# Fitting a nanobody to a helical face of a bacterial ferredoxin

A lone lysine supplied the only positive charge at this site on a bacterial ferredoxin, a mostly helical surface of leucines and polar side chains. A nanobody was modelled against it and mutated by a script.

Target sequence: MNHQATHTASRSLQACIQMCQDCHTTCLQTLSYCLTQGGEHTEKGHLTTLQDCADICQTSADFMLRESHLHQHTCQACAEICLHCAEHCSKMNDETMQRCADVCRQCAESCREMASMHH

Starting nanobody: QVQLQESGGGSVQAGGSLTLSCAASGYIDNVDYMGWFRQAPGKENEGVAAIDLRGGSPTYADSVKGRFTISRDNAKDTVYLRMNSLKPEDTAIYYCASFEYDRVRSEWDIYWGQGTQVTVSS

The predicted pose of the binder on its target:
């Protein structure tokens, strides 16, 4: 199309927005799944970690969608929280939790790269 | 604080039915989910059924689908577990639990009942 030269930053931004939206969705769906599993899946810290991850992902996506000048800060927070969530999920030995961990790691990487573009 | 009182447990022969009740009292307006969980001797606690009190569809463990039904009394904040076609492997202590997200503390609060025994003899 006719805007190739200006699209690399725009594509990176859009990819990060999409990754955050996907991670938000995954964390909420995973929280719902955890409520039906019992045991360690319903541990207060685990459920809270999933909620925190969903919330920061939504906020980070919103800041990027508005092109807020502060989105690098929410992306940095999102990267840190998503890594923490991935660590929690990866300790559980079922496929749903491992999938959530993978999504959270991908989101953390995307957000970390977006946060560093400030410089 | 939410307080949970289970009732309806007991002994039944395989193929029989029981209905468990969980009455929630106290400050219950902010509870997001309620569910039934069970623990057999020597096993981990496992989820059985859950209901989203804000209008979501119920969810069930695969082992009870088609046999158990979770429902809610909208007027009394009571949740029921109707258990049909009971099997000896359904023998367990059944716990009611409530889940509330506290937006001020940014934490999930989880409250458990004391449990009610269900025994299914062959």
């Amino acid at each position: 199309m006719n805007h190739q030269a200006t699209h690399t930053a725009s594509r990176s931004l859009q990819a990060c927005i999409q990754m955050c939206q996907d991670c938000h969705t995954t964390c909420l769906q995973t929280l719902s799944y955890c409520l039906t599993q019992g045991g360690e899946h319903t541990e207060k810290g685990h459920l809270t970690t999933l909620q925190d991850c969903a919330d920061i992902c939504q906020t980070s996506a919103d800041f990027m969608l508005r092109e807020s000048h502060l989105h690098q800060h929410t992306c940095q927070a999102c990267a840190e929280i998503c890594l923490h969530c991935a660590e929690h999920c990866s300790k559980m030995n079922d496929e749903t939790m491992q999938r959530c961990a993978d999504v959270c790691r991908q989101c953390a990487e995307s957000c970390r790269e977006m946060a560093s573009m400030h410089h | 604080q939410v307080q949970l009182q289970e009732s309806g447990g007991g002994s039944v022969q395989a193929g029989g039915s029981l209905t468990l009740s969980c009455a929630a009292s106290g400050y219950i307006d902010n509870v997001d989910y309620m569910g039934w969980f069970r623990q057999a001797p020597g096993k981990e606690n496992e989820g059985v059924a859950a209901i989203d009190l804000r209008g979501g569809s119920p969810t069930y463990a695969d082992s009870v689908k088609g046999r158990f039904t979770i429902s809610r009394d909208n007027a009394k904040d009571t949740v029921y577990l109707r258990m049909n076609s009971l099997k000896p492997e359904d023998t367990a202590i059944y716990y009611c639990a409530s889940f509330e997200y506290d937006r001020v503390r940014s934490e999930w609060d989880i409250y458990w009942g004391q449990g009610t025994q269900v025994t299914v003899s062959s």

All structures and effects on binding were computed, with a prediction model judging each interface, and none was measured. Residues are numbered sequentially along each chain, without an antibody numbering scheme.

At the start, the binder's third complementarity-determining region (CDR3) covered target L31, L35, K44 and L47, while its framework hydrogen-bonded to the backbone of target Q37 and G39. Each candidate was built from and compared with the template, the best design up to that point.

## 1. F99Y, Y101K, S106K and D109S

In CDR3, F99 lay against target L35, T42 and L47, Y101 against Q51, and S106 grazed T48 and D52. Binder D109 formed a salt bridge with target K44.

Computed binding went down sharply, and the model could no longer place the nanobody reliably. Adding a hydroxyl beside leucines or losing the charge pair may have contributed, but the mutations could not be judged separately.

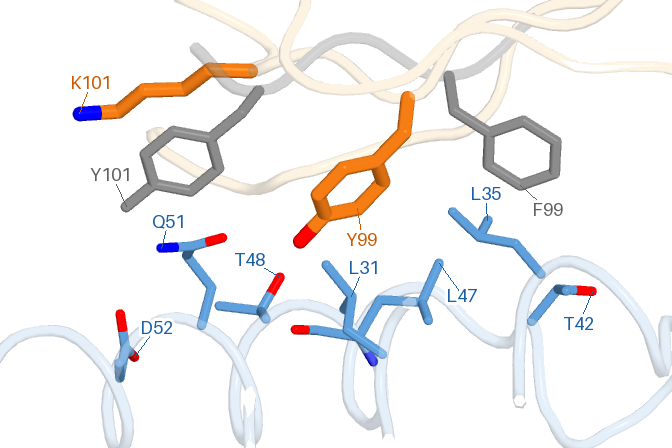
F99Y and Y101K near target L35, L47 and Q51, with old side chains gray, new ones orange and target residues blue. Dashes in these pictures mark polar contacts in a single prediction; the text counts only contacts that most of the models share.

## 2. T59N and W108N

T59 in CDR2 only brushed target T36. W108 in CDR3 covered target L31 and L47, with a hydrogen bond to Q51 and a backbone hydrogen bond to T48.

The modelled interaction became much weaker, leaving no dependable pose. The likelier cause was W108N, since a small amide cannot cover leucines as an indole ring does.

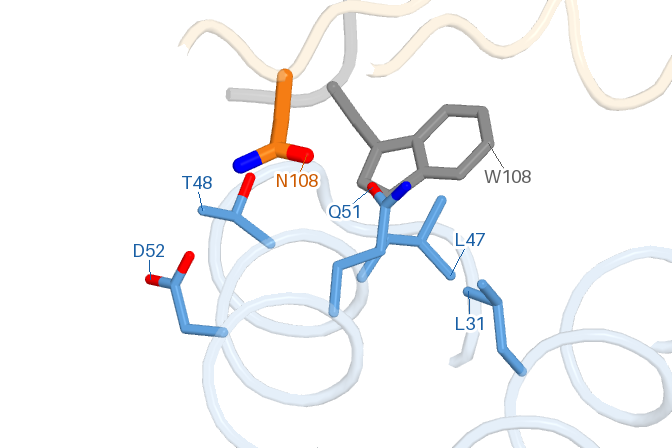
W108N beside target L31, L47, T48 and Q51.

## 3. V31I, Y33F, L53M and W108Y

Binder V31 in CDR1 and L53 in CDR2 had no lasting target contact. Y33 in CDR1 rested on target L35, and W108 spanned L31, L47, T48 and Q51.

This combination was predicted to improve binding and became the template. F33 reached target L31 as well as L35, while Y108 kept the tryptophan's contacts and also lay against Q51. Binder Y101 gained a hydrogen bond to target D52 and R103 a salt bridge to D55, although D109 lost its bridge to K44. The smaller rings may have let CDR3 settle toward the aspartates.

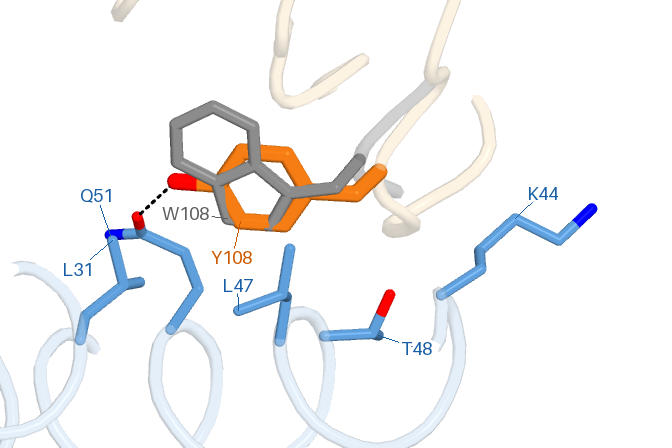
W108Y among target L31, L47, T48 and Q51.

## 4. F33Y, T59Q, Y108R and I110V

Binder F33 and Y108 shared the target's leucine patch, T59 skimmed S32 and T36, and I110 in CDR3 leaned on K44.

By the model, this candidate was far less likely to bind, and its position was uncertain. Arginine at 108 would bring charge to the leucines, a plausible penalty, though the other mutations may have added to it.

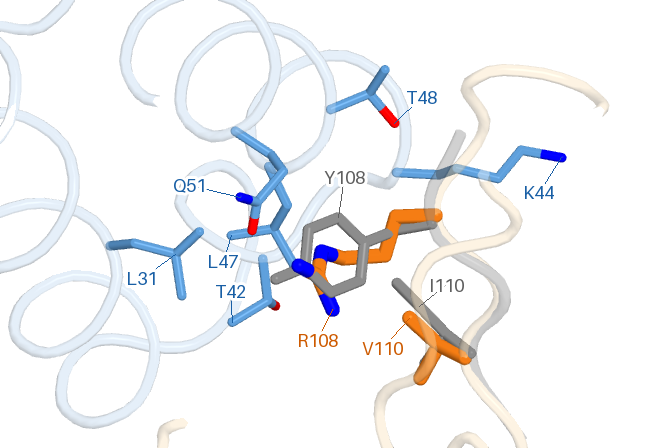
Y108R and I110V overlaid on the template's pose, near target L31, K44 and L47.

## 5. E100V and Y108W

E100 in CDR3 made no persistent contact. Binder Y108 sat against target L31, L47 and Q51 and hydrogen-bonded to T48 and Q51.

Computed binding went down. Tryptophan added packing against T48 but lacked the hydrogen bond to Q51. Binder D109 regained target K44, while the links from A50 to L35, Y101 to D52 and R103 to D55 disappeared. The larger ring may have shifted the loop, although E100V could also have done so.

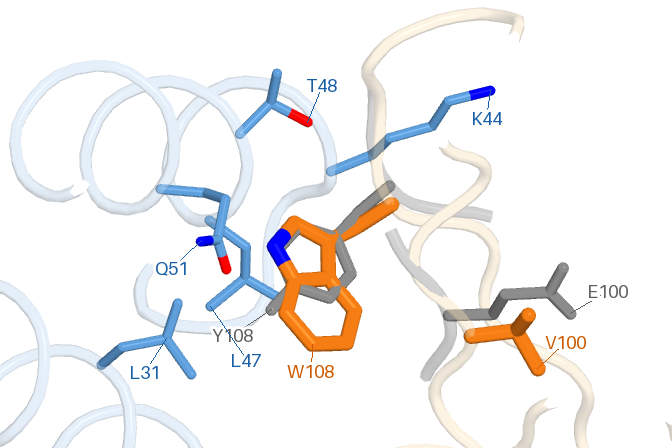
Y108W and E100V, with target L31, L47, T48 and Q51.

## 6. I28T and M34I

Both positions belonged to CDR1, and neither I28 nor M34 touched the target consistently.

The modelled interaction got stronger, so both mutations were carried forward. The new residues also stayed off the target, and the contacts did not explain the gain.

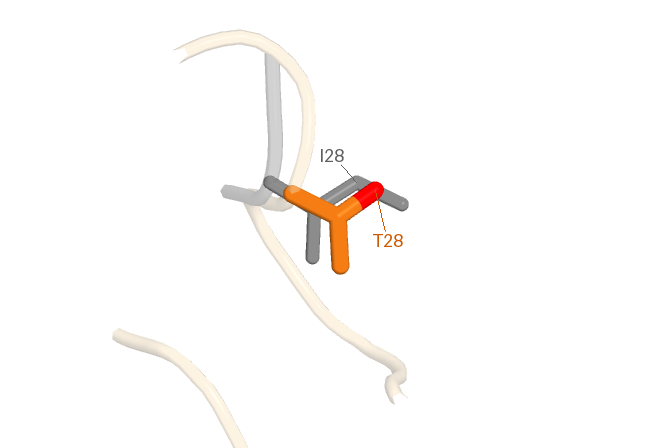
I28T, with no target residue close enough to be drawn.

## 7. F33L, S106H, E107Y and Y108T

Binder F33 covered target L31 and L35, S106 grazed T48 and D52, and E107 in CDR3 formed a salt bridge with K44. Y108 lay across target L31, L47, T48 and Q51.

These mutations were predicted to impair binding severely, and no reliable complex emerged. Taking both rings off the leucines while removing the lysine's charge partner probably left too little to hold the loops in place.

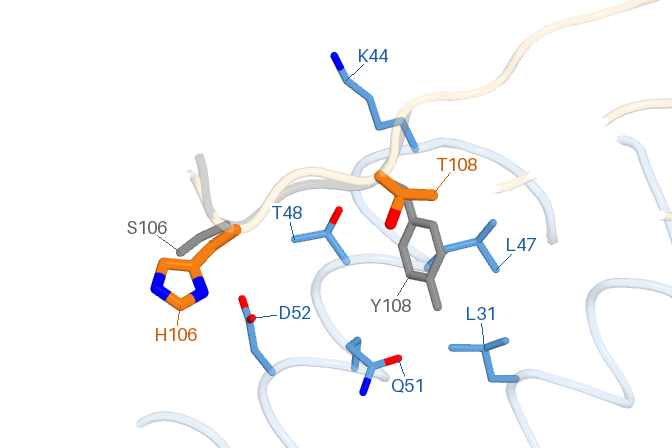
Y108T and S106H superimposed on the template's pose, near target L47, T48 and D52.

## 8. I31V, F33Y, I34M and Y108W

Each mutation restored a starting residue. Binder I31 and I34 had no regular target partner, F33 met L31 and L35, and Y108 both lay against and hydrogen-bonded to Q51.

The modelled interaction weakened. Y33 reached only L35, and W108 again lacked the Q51 hydrogen bond. Binder D109 and E107 gained contact with target K44, but A50 lost L35 and Y101 lost its bond to D52. The resemblance to candidate 5 suggested that tyrosine suited position 108 better than tryptophan, though neither candidate isolated that exchange.

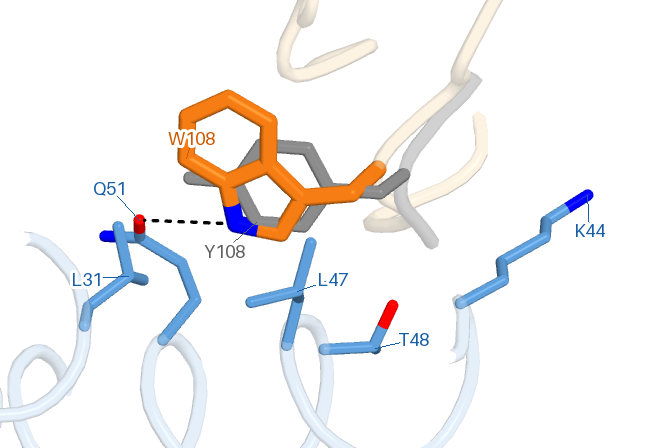
Y108W next to target L31, L47, T48 and Q51.

## 9. F99Y and I110Y

Binder F99 nestled among target L35, T42 and L47, and I110 lay alongside K44.

Predicted binding fell steeply, with no trustworthy pose to inspect. As in candidate 1, a hydroxyl at 99 may have been costly to bury in largely nonpolar surroundings. Crowding by the new ring at 110 was also possible.

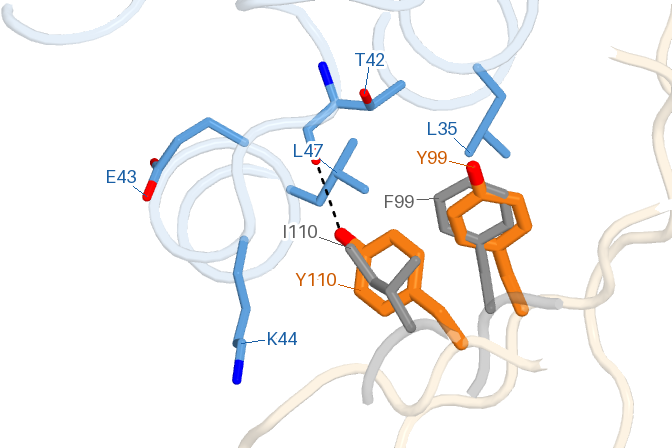
F99Y and I110Y beside target L35, T42, K44 and L47.

## 10. Y101R and Y108E

Binder Y101 rested on target T48 and Q51 and hydrogen-bonded to D52. Y108 covered the neighboring surface, including target L31 and L47.

The model rated this candidate much less likely to bind and found no settled placement. Arginine could in principle pair with an aspartate, but any such benefit was probably outweighed by losing both rings and bringing a carboxylate to the leucines.

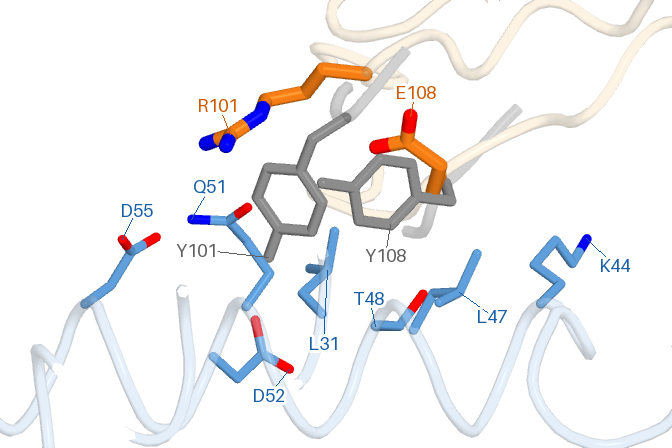
Y108E and Y101R laid onto the template's pose, with target L31, L47, Q51 and D52.

## 11. E107D and Y108H

Binder E107 paired with target K44, while Y108 joined the leucine patch to T48 and Q51. The mutations kept an acid and a ring at these positions.

Computed binding dropped greatly, and the pose became unreliable. Aspartate has less reach than glutamate, and histidine is smaller and more polar than tyrosine, so either could have spoiled the fit.

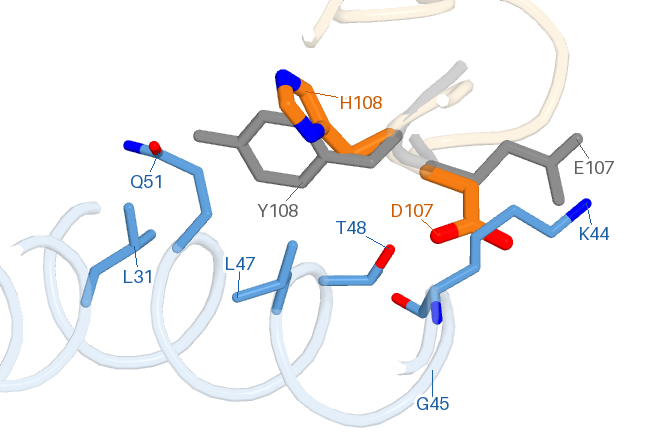
Y108H and E107D overlaid on the template's pose, beside target K44, L47 and Q51.

## 12. T59I and Y101D

Binder T59 made glancing contact with target S32 and T36, and Y101 stretched over T48 and Q51 to D52.

The result was a far weaker modelled interaction without a well-defined pose. Y101D was the more obvious suspect, as it removed a ring and introduced negative charge near target D52 and D55.

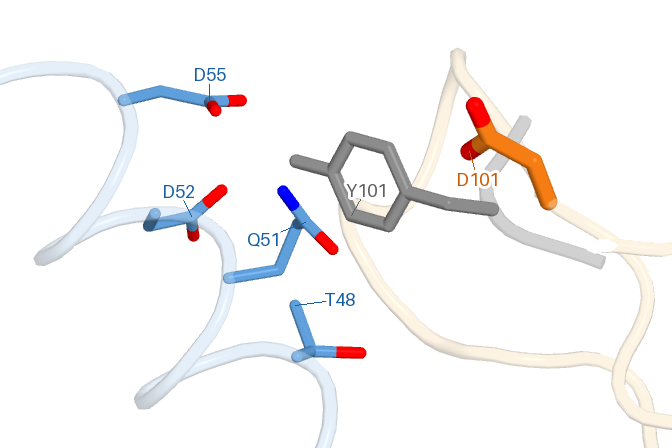
Y101D placed on the template's pose, near target T48, Q51, D52 and D55.

## 13. E107R and Y108R

Binder E107 offset the charge of target K44, and Y108 shielded L31 and L47.

The pair was predicted to impair binding heavily, and the model could not settle on a complex. Arginine at 107 would be expected to repel the lysine, while arginine at 108 repeated the likely mismatch of candidate 4.

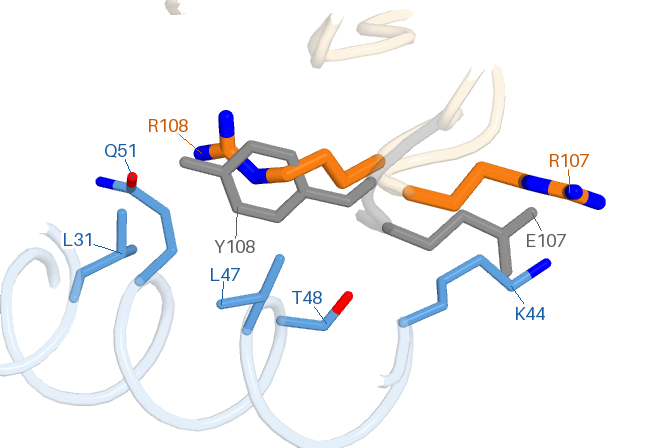
Y108R and E107R superimposed on the template's pose, with target L31, K44 and L47.

## 14. G55S and V104G

Neither G55 in CDR2 nor V104 in CDR3 had a stable contact with the target.

Computed binding went up, making this candidate the template. The new residues did not engage the target either, but binder T59 now rested on target T36, and Y108 lost its packing against T48 while keeping the backbone hydrogen bond. Glycine allows unusual backbone angles, so the loops may have adjusted, though the contacts offered no clear explanation.

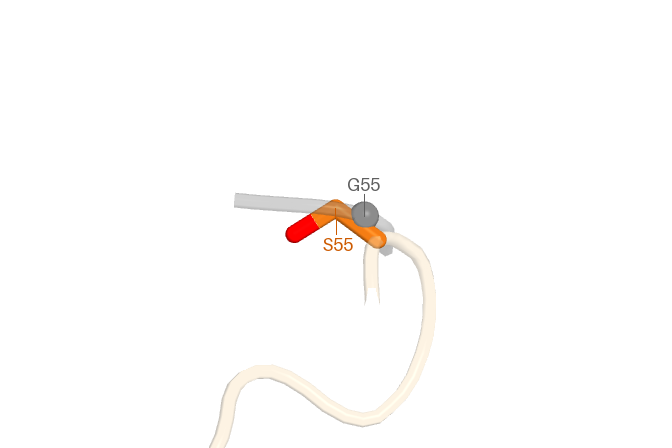
G55S, with no target residue near enough to appear.

## 15. Y101F and R103F

In CDR3, Y101 lay against target Q51 and hydrogen-bonded to D52, while R103 formed a salt bridge with D55.

By the model, binding became less likely. F101 still met Q51 but had no hydroxyl to offer D52, and F103 found no lasting partner. The loss probably reflected the missing polar links to these aspartates.

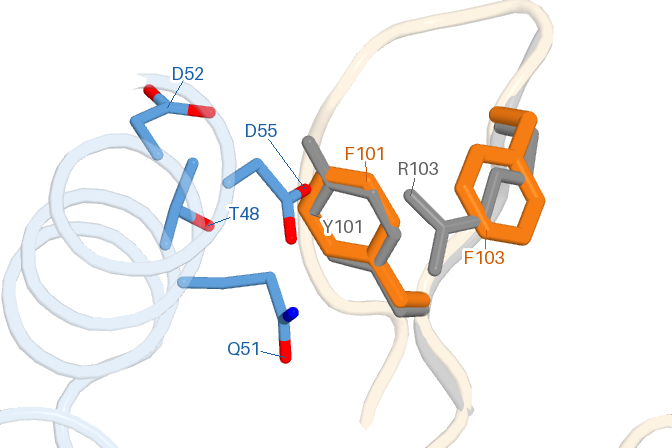
Y101F and R103F near target Q51, D52 and D55.

## 16. R103L and I110L

Binder R103 paired with target D55, and I110 pressed against K44.

The modelled interaction grew much weaker. L103 made no sustained contact, L110 only grazed target T42 and K44, and framework N45 lost its hydrogen bond to the backbone of target G39. Candidate 15 had lost the same salt bridge at a smaller cost, which hinted that side-chain branching at 110 also mattered.

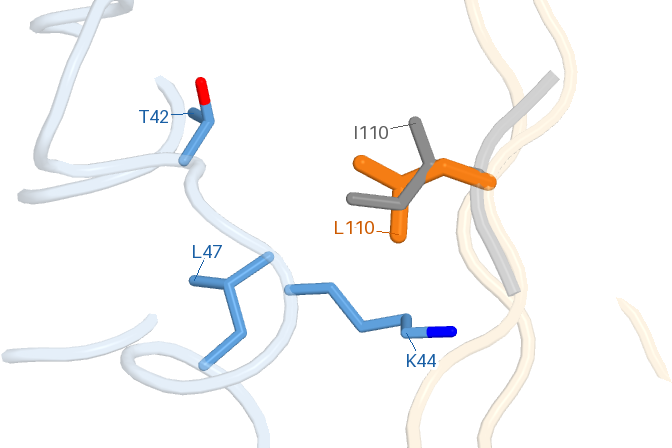
I110L beside target T42, K44 and L47.

## 17. Y101S and E107Y

Binder Y101 engaged target Q51 and D52, while E107 lay along K44 and paired with its charge.

A large fall in computed binding followed, with no credible pose. Serine retained a hydroxyl but probably lacked the reach and surface of tyrosine, and a neutral ring at 107 could not supply a salt bridge.

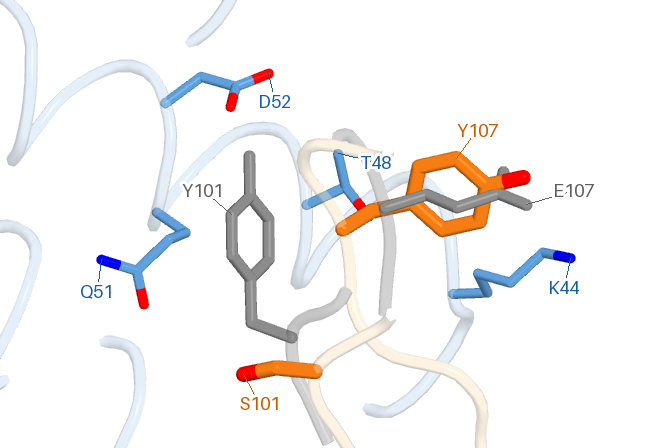
E107Y and Y101S laid onto the template's pose, near target K44, Q51 and D52.

## 18. F33V and E107L

Binder F33 spanned target L31 and L35, and E107 held K44 through both packing and charge.

This candidate was far less likely to bind, by the model, and could not be positioned with confidence. Valine was probably too short to cover both leucines, while leucine at 107 offered the lysine no opposite charge.

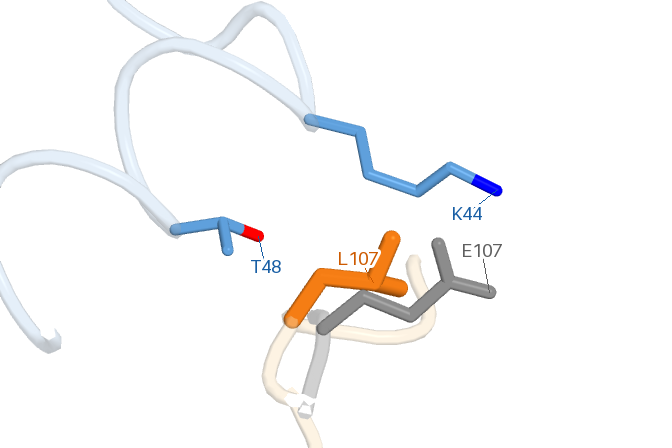
E107L overlaid on the template's pose, with target K44 and T48.

## What the target asked of a binder

Candidate 14 was the best design overall, with much stronger predicted binding than the start and a confidently modelled interface. It carried I28T, V31I, Y33F, M34I, L53M, G55S, V104G and W108Y.

Final nanobody: QVQLQESGGGSVQAGGSLTLSCAASGYTDNIDFIGWFRQAPGKENEGVAAIDMRSGSPTYADSVKGRFTISRDNAKDTVYLRMNSLKPEDTAIYYCASFEYDRGRSEYDIYWGQGTQVTVSS

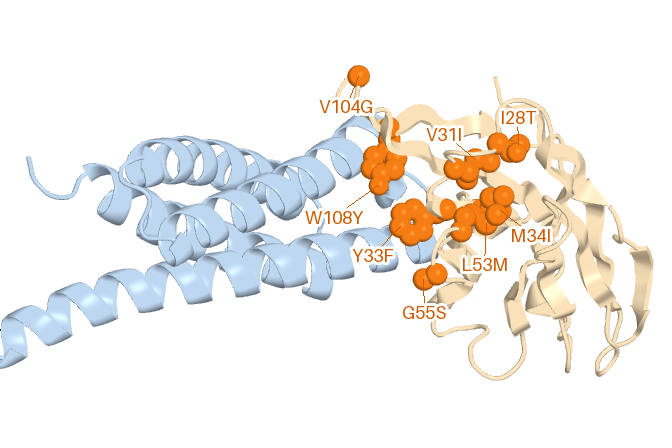
The final complex, with the target pale blue, the binder pale orange and side chains that differ from the start as orange spheres.

The predictions favored aromatic cover for target L31, L35 and L47, supplied by phenylalanine at binder positions 33 and 99 and tyrosine at 108, which also hydrogen-bonded to target Q51. Tryptophan at 108 preserved the pose but appeared less suitable.

Around this core, they favored matched polar partners: binder Y101 for target Q51 and D52, R103 for D55, and E107 for K44, with isoleucine at 110 flanking the lysine. Framework F37, N45 and G47 held the stretch from target Q37 to T42 and were never varied. Loop mutations away from the interface also raised computed binding, for reasons that remained unclear.

The predictions disfavored small or charged residues at 101 and 108, histidine at 108, a hydroxyl at 99, loss of the ring at 33, and replacement of R103, E107 or I110. Because every candidate combined mutations, each of these preferences remained an inference from the series as a whole.